# Shaping a minibinder against a phage tail protein

The target is a phage tail protein from Burkholderiales, possibly a single domain of it. The site spans two helical stretches and their adjoining loops.

Target sequence: MTKTNAKKFSLSVAPTFKAPVAIAIPGAGEAQIIFTFKHRTKDELKEFMESLKAADTEDGPNDADVLLDIASGWDLDEPFDAASLEMLTQRYMGAAQAVIGAYFGELTGARTKN

Starting binder, 93 residues: SSMSFFEVFDAVLEAESVEEIREIARRAGANDEQAELFVEFVREALKSEEASEKVIEELQVKAREASGNKELRNFFFLARYLLMMIENRKFKQ

Computed backbone of the complex, before any changes:
Amino acid sequence: MTKTNAKKFSLSVAPTFKAPVAIAIPGAGEAQIIFTFKHRTKDELKEFMESLKAADTEDGPNDADVLLDIASGWDLDEPFDAASLEMLTQRYMGAAQAVIGAYFGELTGARTKN
Amino acid sequence: SSMSFFEVFDAVLEAESVEEIREIARRAGANDEQAELFVEFVREALKSEEASEKVIEELQVKAREASGNKELRNFFFLARYLLMMIENRKFKQ
């Protein structure tokens, strides 16, 4: 297709992007999961953030549902669905923070050393 | 009027001190006690990734225990997600 592997800058963006997320494994260090995240514009990100505020339940927003909203896949063998994400967030207490932090870091450009 | 959650998030990302965090919380509608509590949670979360995880879990517990006060409960839930989104590196000195 193209004669080079370099991609030119374009104003059109892919609807998704992949990023690694490091998840702490109790007693075994870290493992990486490659998430397929949904790209959001600044206005769409604002709407997403406001939706977290609008949850009027005693339990607040559910972490697994938030992950389903910001991503559409991962490189694990398990299916990417609510039940699997509930298992992830229940079994690995730092997982929601790691995934959500990585997502916003990629979208805002705030990741790593500036 | 109070700041939206996105405006709070954006302001926290730009903040360079804990004093700025206190002012942001007040602009978002926190009273003095809530603003100081949020500052204390931010200071604790900045100590390490492990401390951050513990604060995030504590905020969920406090939100669920805030019986009869929807405003306080919502404050704790929002603070929890705000801390998840903040890179610890930004607040490390």

All structures and binding outcomes here are computational estimates, and none has been measured. Each round makes swaps in the parent sequence, the best binder so far, and is judged against it.

## Round 1: Phe6Ala/Arg73Val/Tyr81Glu

If Phe6Ala/Arg73Val/Tyr81Glu were made, would you call the result a stronger or weaker binder?

Prediction: Much weaker, with no reliable docking arrangement. In the parent, Phe6 touches target Leu45 and Lys46, and Arg73 touches target Glu58. Tyr81 nestles among target Leu52, Pro61, Val66 and Ile100 and hydrogen-bonds to Asp63. Glutamate probably suits neither those hydrophobic neighbours nor the acid.

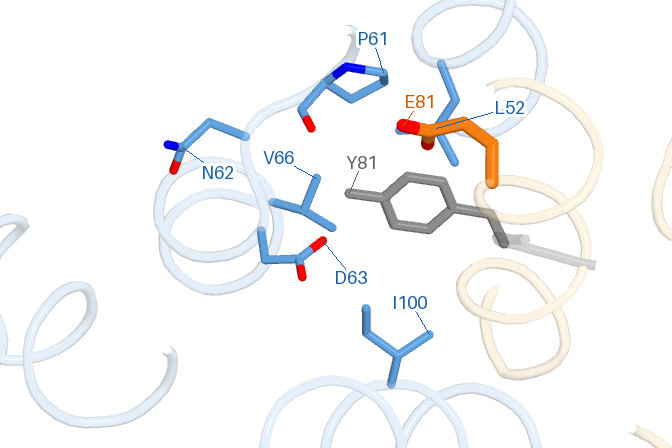
Tyr81Glu overlaid on the parent's pose near target Leu52, Asp63 and Ile100, with the old side chain gray, the new orange and the target blue. Only one of the repeated predictions is pictured each time, with dashes for its possible hydrogen bonds; the text counts only contacts that most of the models share.

## Round 2: Ser4Asn/Arg73Ala/Phe77Pro

How does Ser4Asn/Arg73Ala/Phe77Pro look for binding?

Prediction: Very poor; binding deteriorates sharply and the placement is uncertain. Ser4 only grazes the target, but the parent's Arg73 and Phe77 cover its Glu58–Pro61 loop. Both lose bulk, and proline may distort the binder's fifth helix.

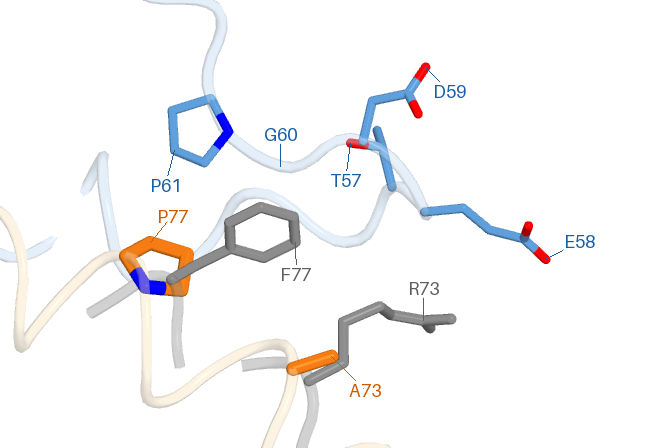
Phe77Pro and Arg73Ala overlaid on the parent's pose beside target Thr57–Pro61.

## Round 3: Glu53Leu/Gln60Arg/Phe77Ile

What is your best estimate: does Glu53Leu/Gln60Arg/Phe77Ile strengthen, weaken or preserve binding?

Prediction: It strengthens binding, and becomes the parent sequence. Where Gln60 only brushes target Asp59, arginine forms a salt bridge, a plausible gain on an acidic loop. Ile77 trades broad loop coverage for target Leu52 and Gly60. Leu53 keeps the contact with target Gly94.

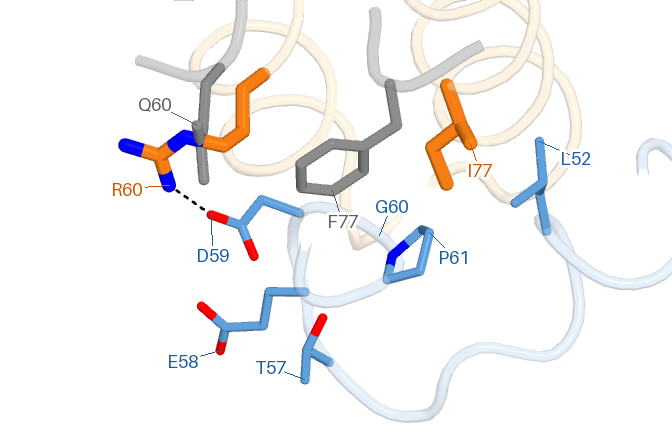
Phe77Ile and Gln60Arg beside target Leu52, Asp59 and Gly60.

## Round 4: Phe9Met/Leu53Met/Arg89Tyr

Does the Phe9Met/Leu53Met/Arg89Tyr variant show enhanced affinity over the parent sequence?

Prediction: No, diminished. Phe9, in the binder's first helix, lies against target Leu45, Lys46, Met49 and Phe104; methionine reaches only Thr108, suggesting lost hydrophobic packing. Met53 leaves target Gly94, while Tyr89 keeps arginine's contact with target Ala110.

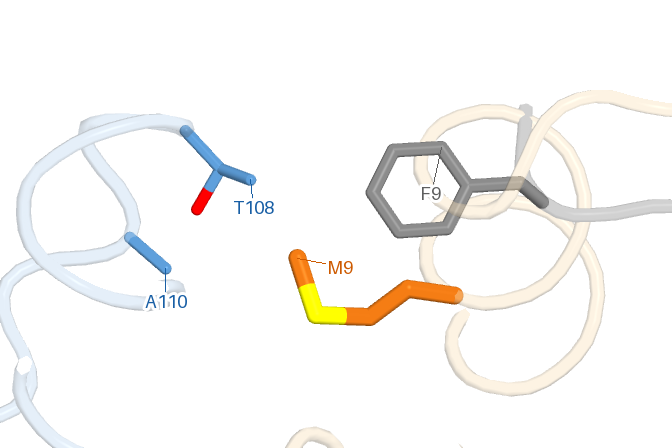
Phe9Met near target Thr108 and Ala110, with the parent overlaid on the new pose.

## Round 5: Phe9Gln/Ser52Val

With Phe9Gln/Ser52Val, would you expect a stronger or weaker binder?

Prediction: Weaker. Polar Gln9 retains none of phenylalanine's packing, and valine lacks the hydroxyl that bonds Ser52 to target Gln97. The binder shifts, and either loss could be responsible.

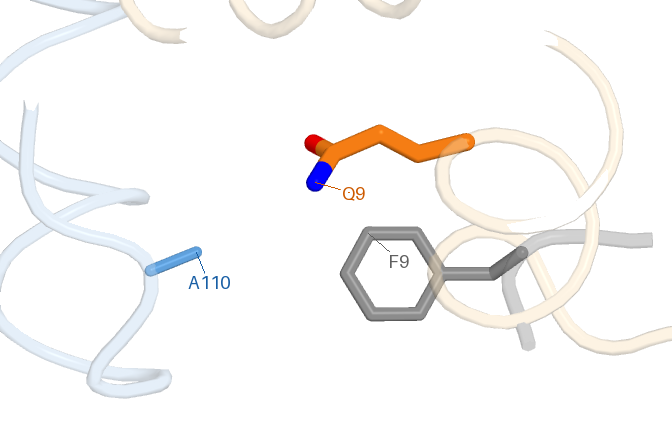
Phe9Gln near target Ala110, with the parent overlaid on the new pose.

## Round 6: Arg64Lys/Met85Asn

What is the outlook for binding with Arg64Lys/Met85Asn?

Prediction: Poor; binding declines. Lys64 still touches target Glu58 and Asp59 but loses the salt bridge. Asn85 still meets target Phe104, though a polar amide is probably a poorer partner for that ring than methionine.

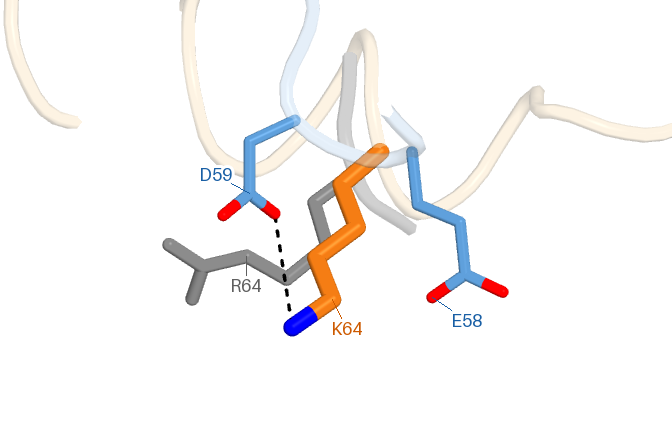
Arg64Lys beside target Glu58 and Asp59.

## Round 7: Arg60Lys/Arg64Ala/Tyr81His

Would you estimate that Arg60Lys/Arg64Ala/Tyr81His strengthens, weakens or preserves binding?

Prediction: It weakens binding. Both arginine bridges to target Asp59 disappear. The smaller His81 keeps target Leu52 but loses Pro61, Val66, Ile100 and the Asp63 hydrogen bond, so charge pairing and packing may both suffer.

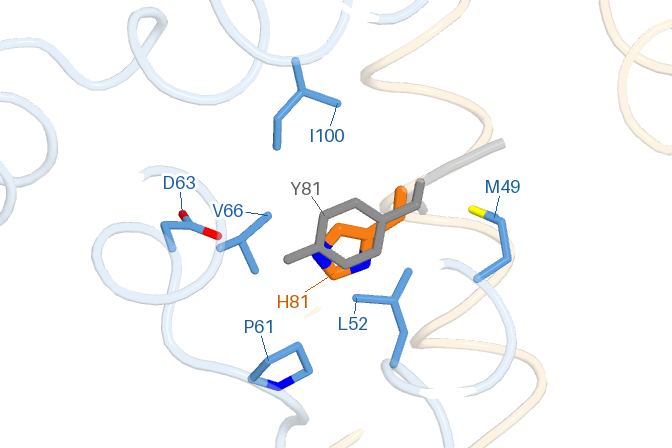
Tyr81His among target Leu52, Pro61, Asp63, Val66 and Ile100.

## Round 8: Arg64Asn/Glu87Pro

Does Arg64Asn/Glu87Pro improve on the parent's affinity?

Prediction: No, it is comparable, and the parent stays. Asn64 touches target Asp59 without a salt bridge, and Pro87 gives up glutamate's contact with target Gln97. The Arg64 bridge therefore seems dispensable, which casts more suspicion on Met85Asn in round 6.

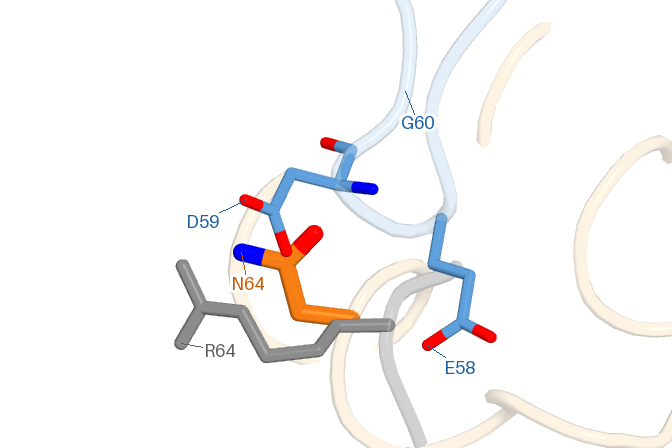
Arg64Asn beside target Glu58, Asp59 and Gly60.

## Round 9: Arg64Phe/Leu82Phe/Met84Asp

Should Arg64Phe/Leu82Phe/Met84Asp give a stronger or weaker binder?

Prediction: Far weaker, and no trustworthy complex emerges. In the parent, Arg64 faces the target's acidic loop, Leu82 its Met49, and Met84 its Gln97 and Ile100. Burying aspartate against isoleucine is likely costly, and the added rings may not fit.

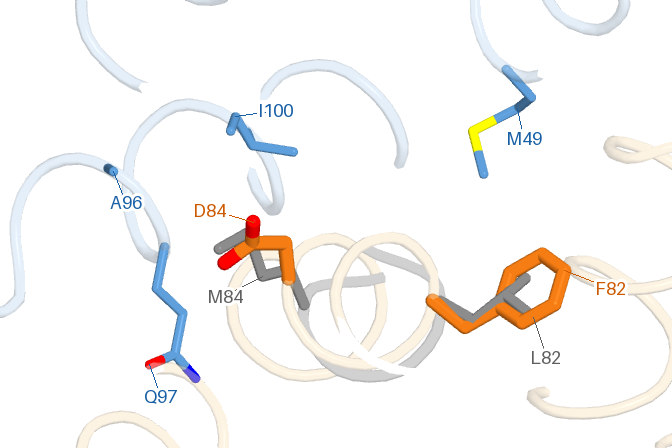
Met84Asp and Leu82Phe overlaid on the parent's pose near target Met49, Gln97 and Ile100.

## Round 10: Asn88His/Arg89Tyr

How do you rate the binding prospects of Asn88His/Arg89Tyr?

Prediction: Promising; binding improves, and both swaps carry forward. Asn88 only skims target Gly101 and Ala102, whereas histidine settles against them, perhaps because small residues leave room for a flat ring. Tyr89 retains target Ala110. The binder also shifts: its Phe6 gains target Leu45 and Phe104, while its Phe9 leaves Leu45, Lys46 and Met49.

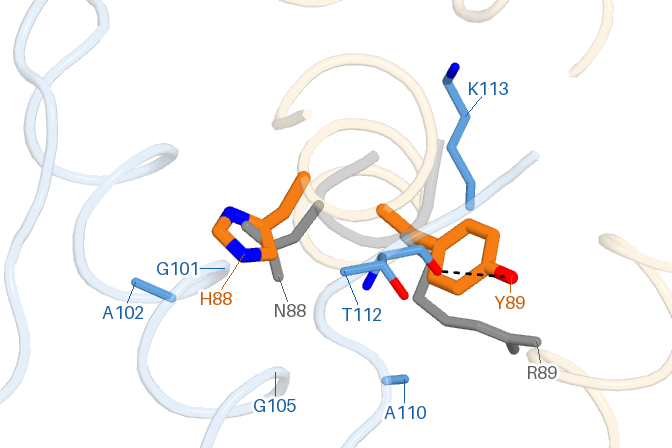
Asn88His and Arg89Tyr beside target Gly101, Ala102 and Ala110.

## Round 11: Leu59Ala/Met84Ile/Lys92Ser

By your estimate, is binding strengthened, weakened or preserved by Leu59Ala/Met84Ile/Lys92Ser?

Prediction: Strengthened, giving a new parent sequence. Ile84 meets target Gln97 and Ile100 just as methionine does, and binder positions 59 and 92 make little or no contact either way. Binder Tyr81 gains target Phe104, but the contacts offer no clear explanation.

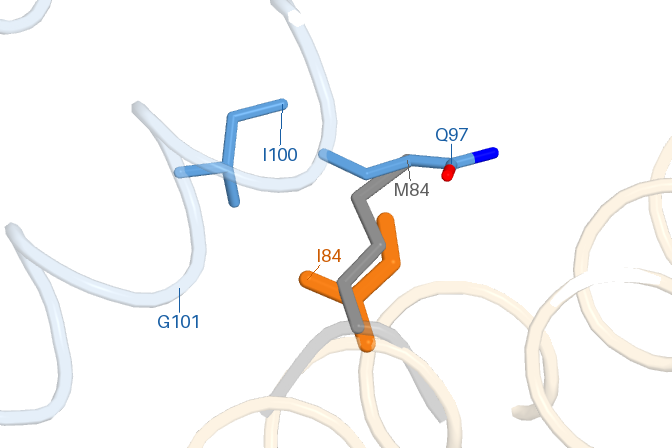
Met84Ile beside target Gln97, Ile100 and Gly101.

## Round 12: Ser4Asp/Leu53Glu/Lys90Tyr

Is affinity enhanced in the Ser4Asp/Leu53Glu/Lys90Tyr variant?

Prediction: Yes, enhanced, and all three swaps are kept. Asp4 turns an idle loop position into a salt bridge with target Lys46. Tyr90 rests against target Lys113, replacing a lysine that brought like charges together. Both plausibly improve charge matching. Binder position 53, already marginal, returns to glutamate and makes no lasting contact.

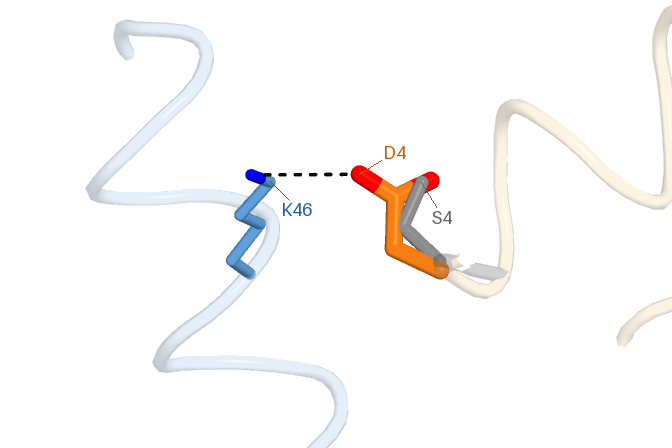
Ser4Asp beside target Lys46.

## Round 13: Arg60Gln/Ile84Met/His88Tyr

If we made Arg60Gln/Ile84Met/His88Tyr, would the binder be stronger or weaker?

Prediction: Weaker. Gln60 gives up the bridge to target Asp59, while Met84 keeps isoleucine's partners. Tyr88 touches more of the target but loses histidine's hydrogen bond to the target's Arg111 backbone. Those specific polar links may matter more than extra coverage.

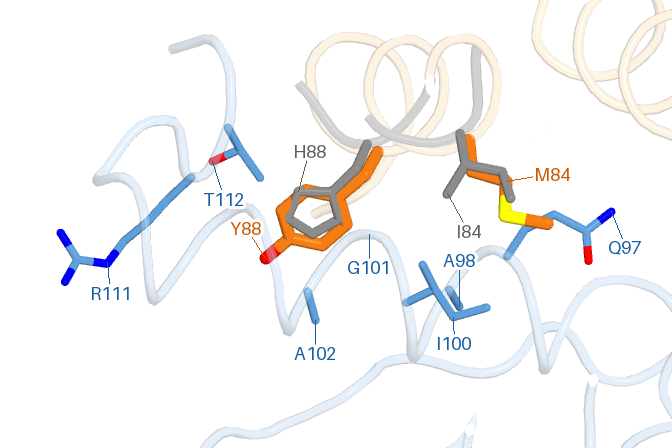
His88Tyr and Ile84Met near target Gln97, Ile100, Gly101 and Arg111.

## Round 14: Met85Tyr/Glu87Ile/His88Thr

How does binding look with Met85Tyr/Glu87Ile/His88Thr?

Prediction: Very poor; it falls steeply. Thr88 keeps target Gly101 but loses Ala102 and the Arg111 backbone bond. Tyr85 stays on target Phe104 and adds a hydrogen bond to Thr108, yet its bulk may displace binder Phe6, which leaves target Met49 and Phe104. Binder position 87 remains peripheral.

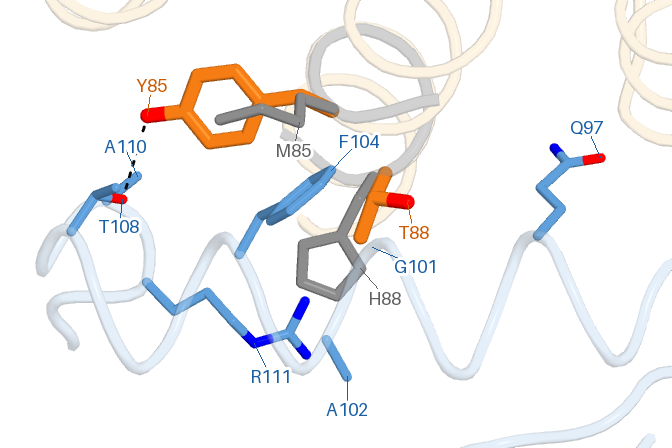
His88Thr and Met85Tyr near target Gly101, Phe104, Thr108 and Arg111.

## Round 15: Asp4Thr/Arg80Ser

Could you estimate whether Asp4Thr/Arg80Ser strengthens, weakens or preserves binding?

Prediction: It weakens binding greatly. Asp4 pairs with target Lys46 and Arg80 with target Asp63, and neither short, neutral replacement holds any contact. Losing both salt bridges is the likely cause, though their shares cannot be separated.

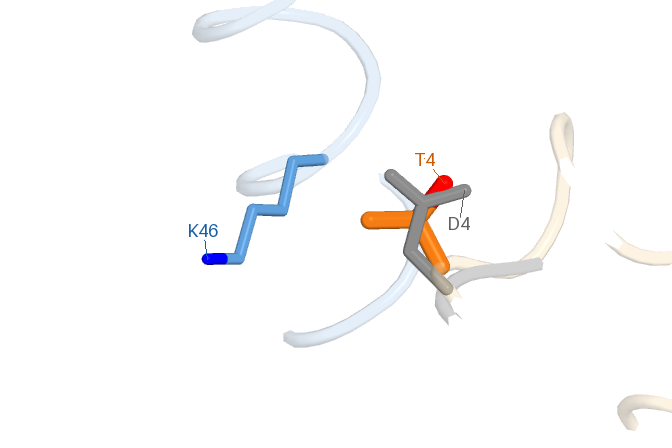
Asp4Thr beside target Lys46.

## Round 16: Asp4Pro/Asn74Thr

Does Asp4Pro/Asn74Thr raise affinity above the parent's?

Prediction: No, it is greatly diminished. Pro4 abandons target Lys46, again suggesting that the acid matters. Thr74 touches target Lys53 as asparagine does, but neighbouring binder Arg73 loses its bond to the Lys53 backbone, which may contribute.

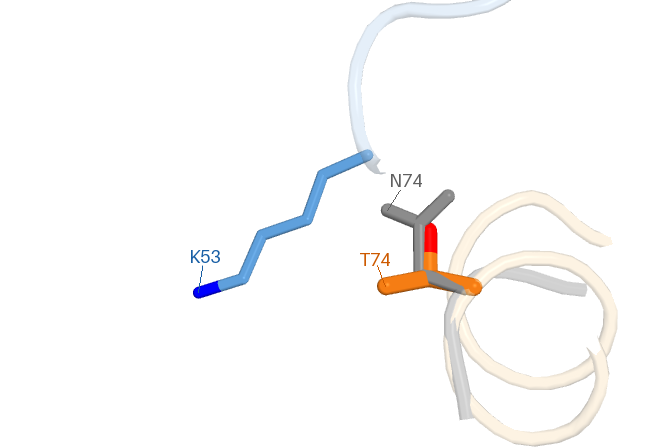
Asn74Thr beside target Lys53.

## What this target wants from a binder

The best design comes from round 12. It has a confidently modelled interface and is predicted to bind far better than the start.

Final sequence: SSMDFFEVFDAVLEAESVEEIREIARRAGANDEQAELFVEFVREALKSEEASEKVIEEARVKAREASGNKELRNFFILARYLLIMIEHYYFSQ

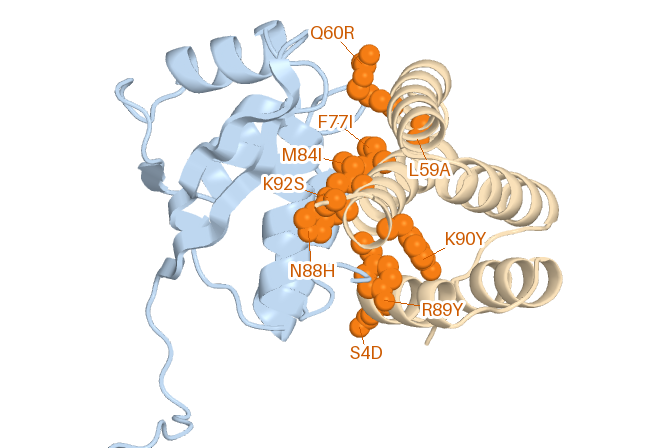
The final complex, with the target pale blue, the binder pale orange and side chains that differ from the start as orange spheres.

The predictions favor a hydrophobic centre: binder Phe6, Ile77, Tyr81, Ile84 and Met85 against target Leu45, Met49, Leu52, Ile100 and Phe104. Around it they favor matched charges, with binder Asp4 facing target Lys46, and binder Arg60 and Arg80 facing target Asp59 and Asp63. Binder Arg73 bonds to the backbone of the target's acidic loop, while Arg64 appears more replaceable.

Near the target's C-terminus, they favor binder His88, which combines packing with a backbone hydrogen bond, and tyrosines at binder positions 89 and 90.

They argue against small or polar replacements in the centre, extra bulk at binder position 85, proline at 77, a lysine facing target Lys113, and removing the acid at binder position 4. Since every round combines swaps, each single-residue preference remains an inference.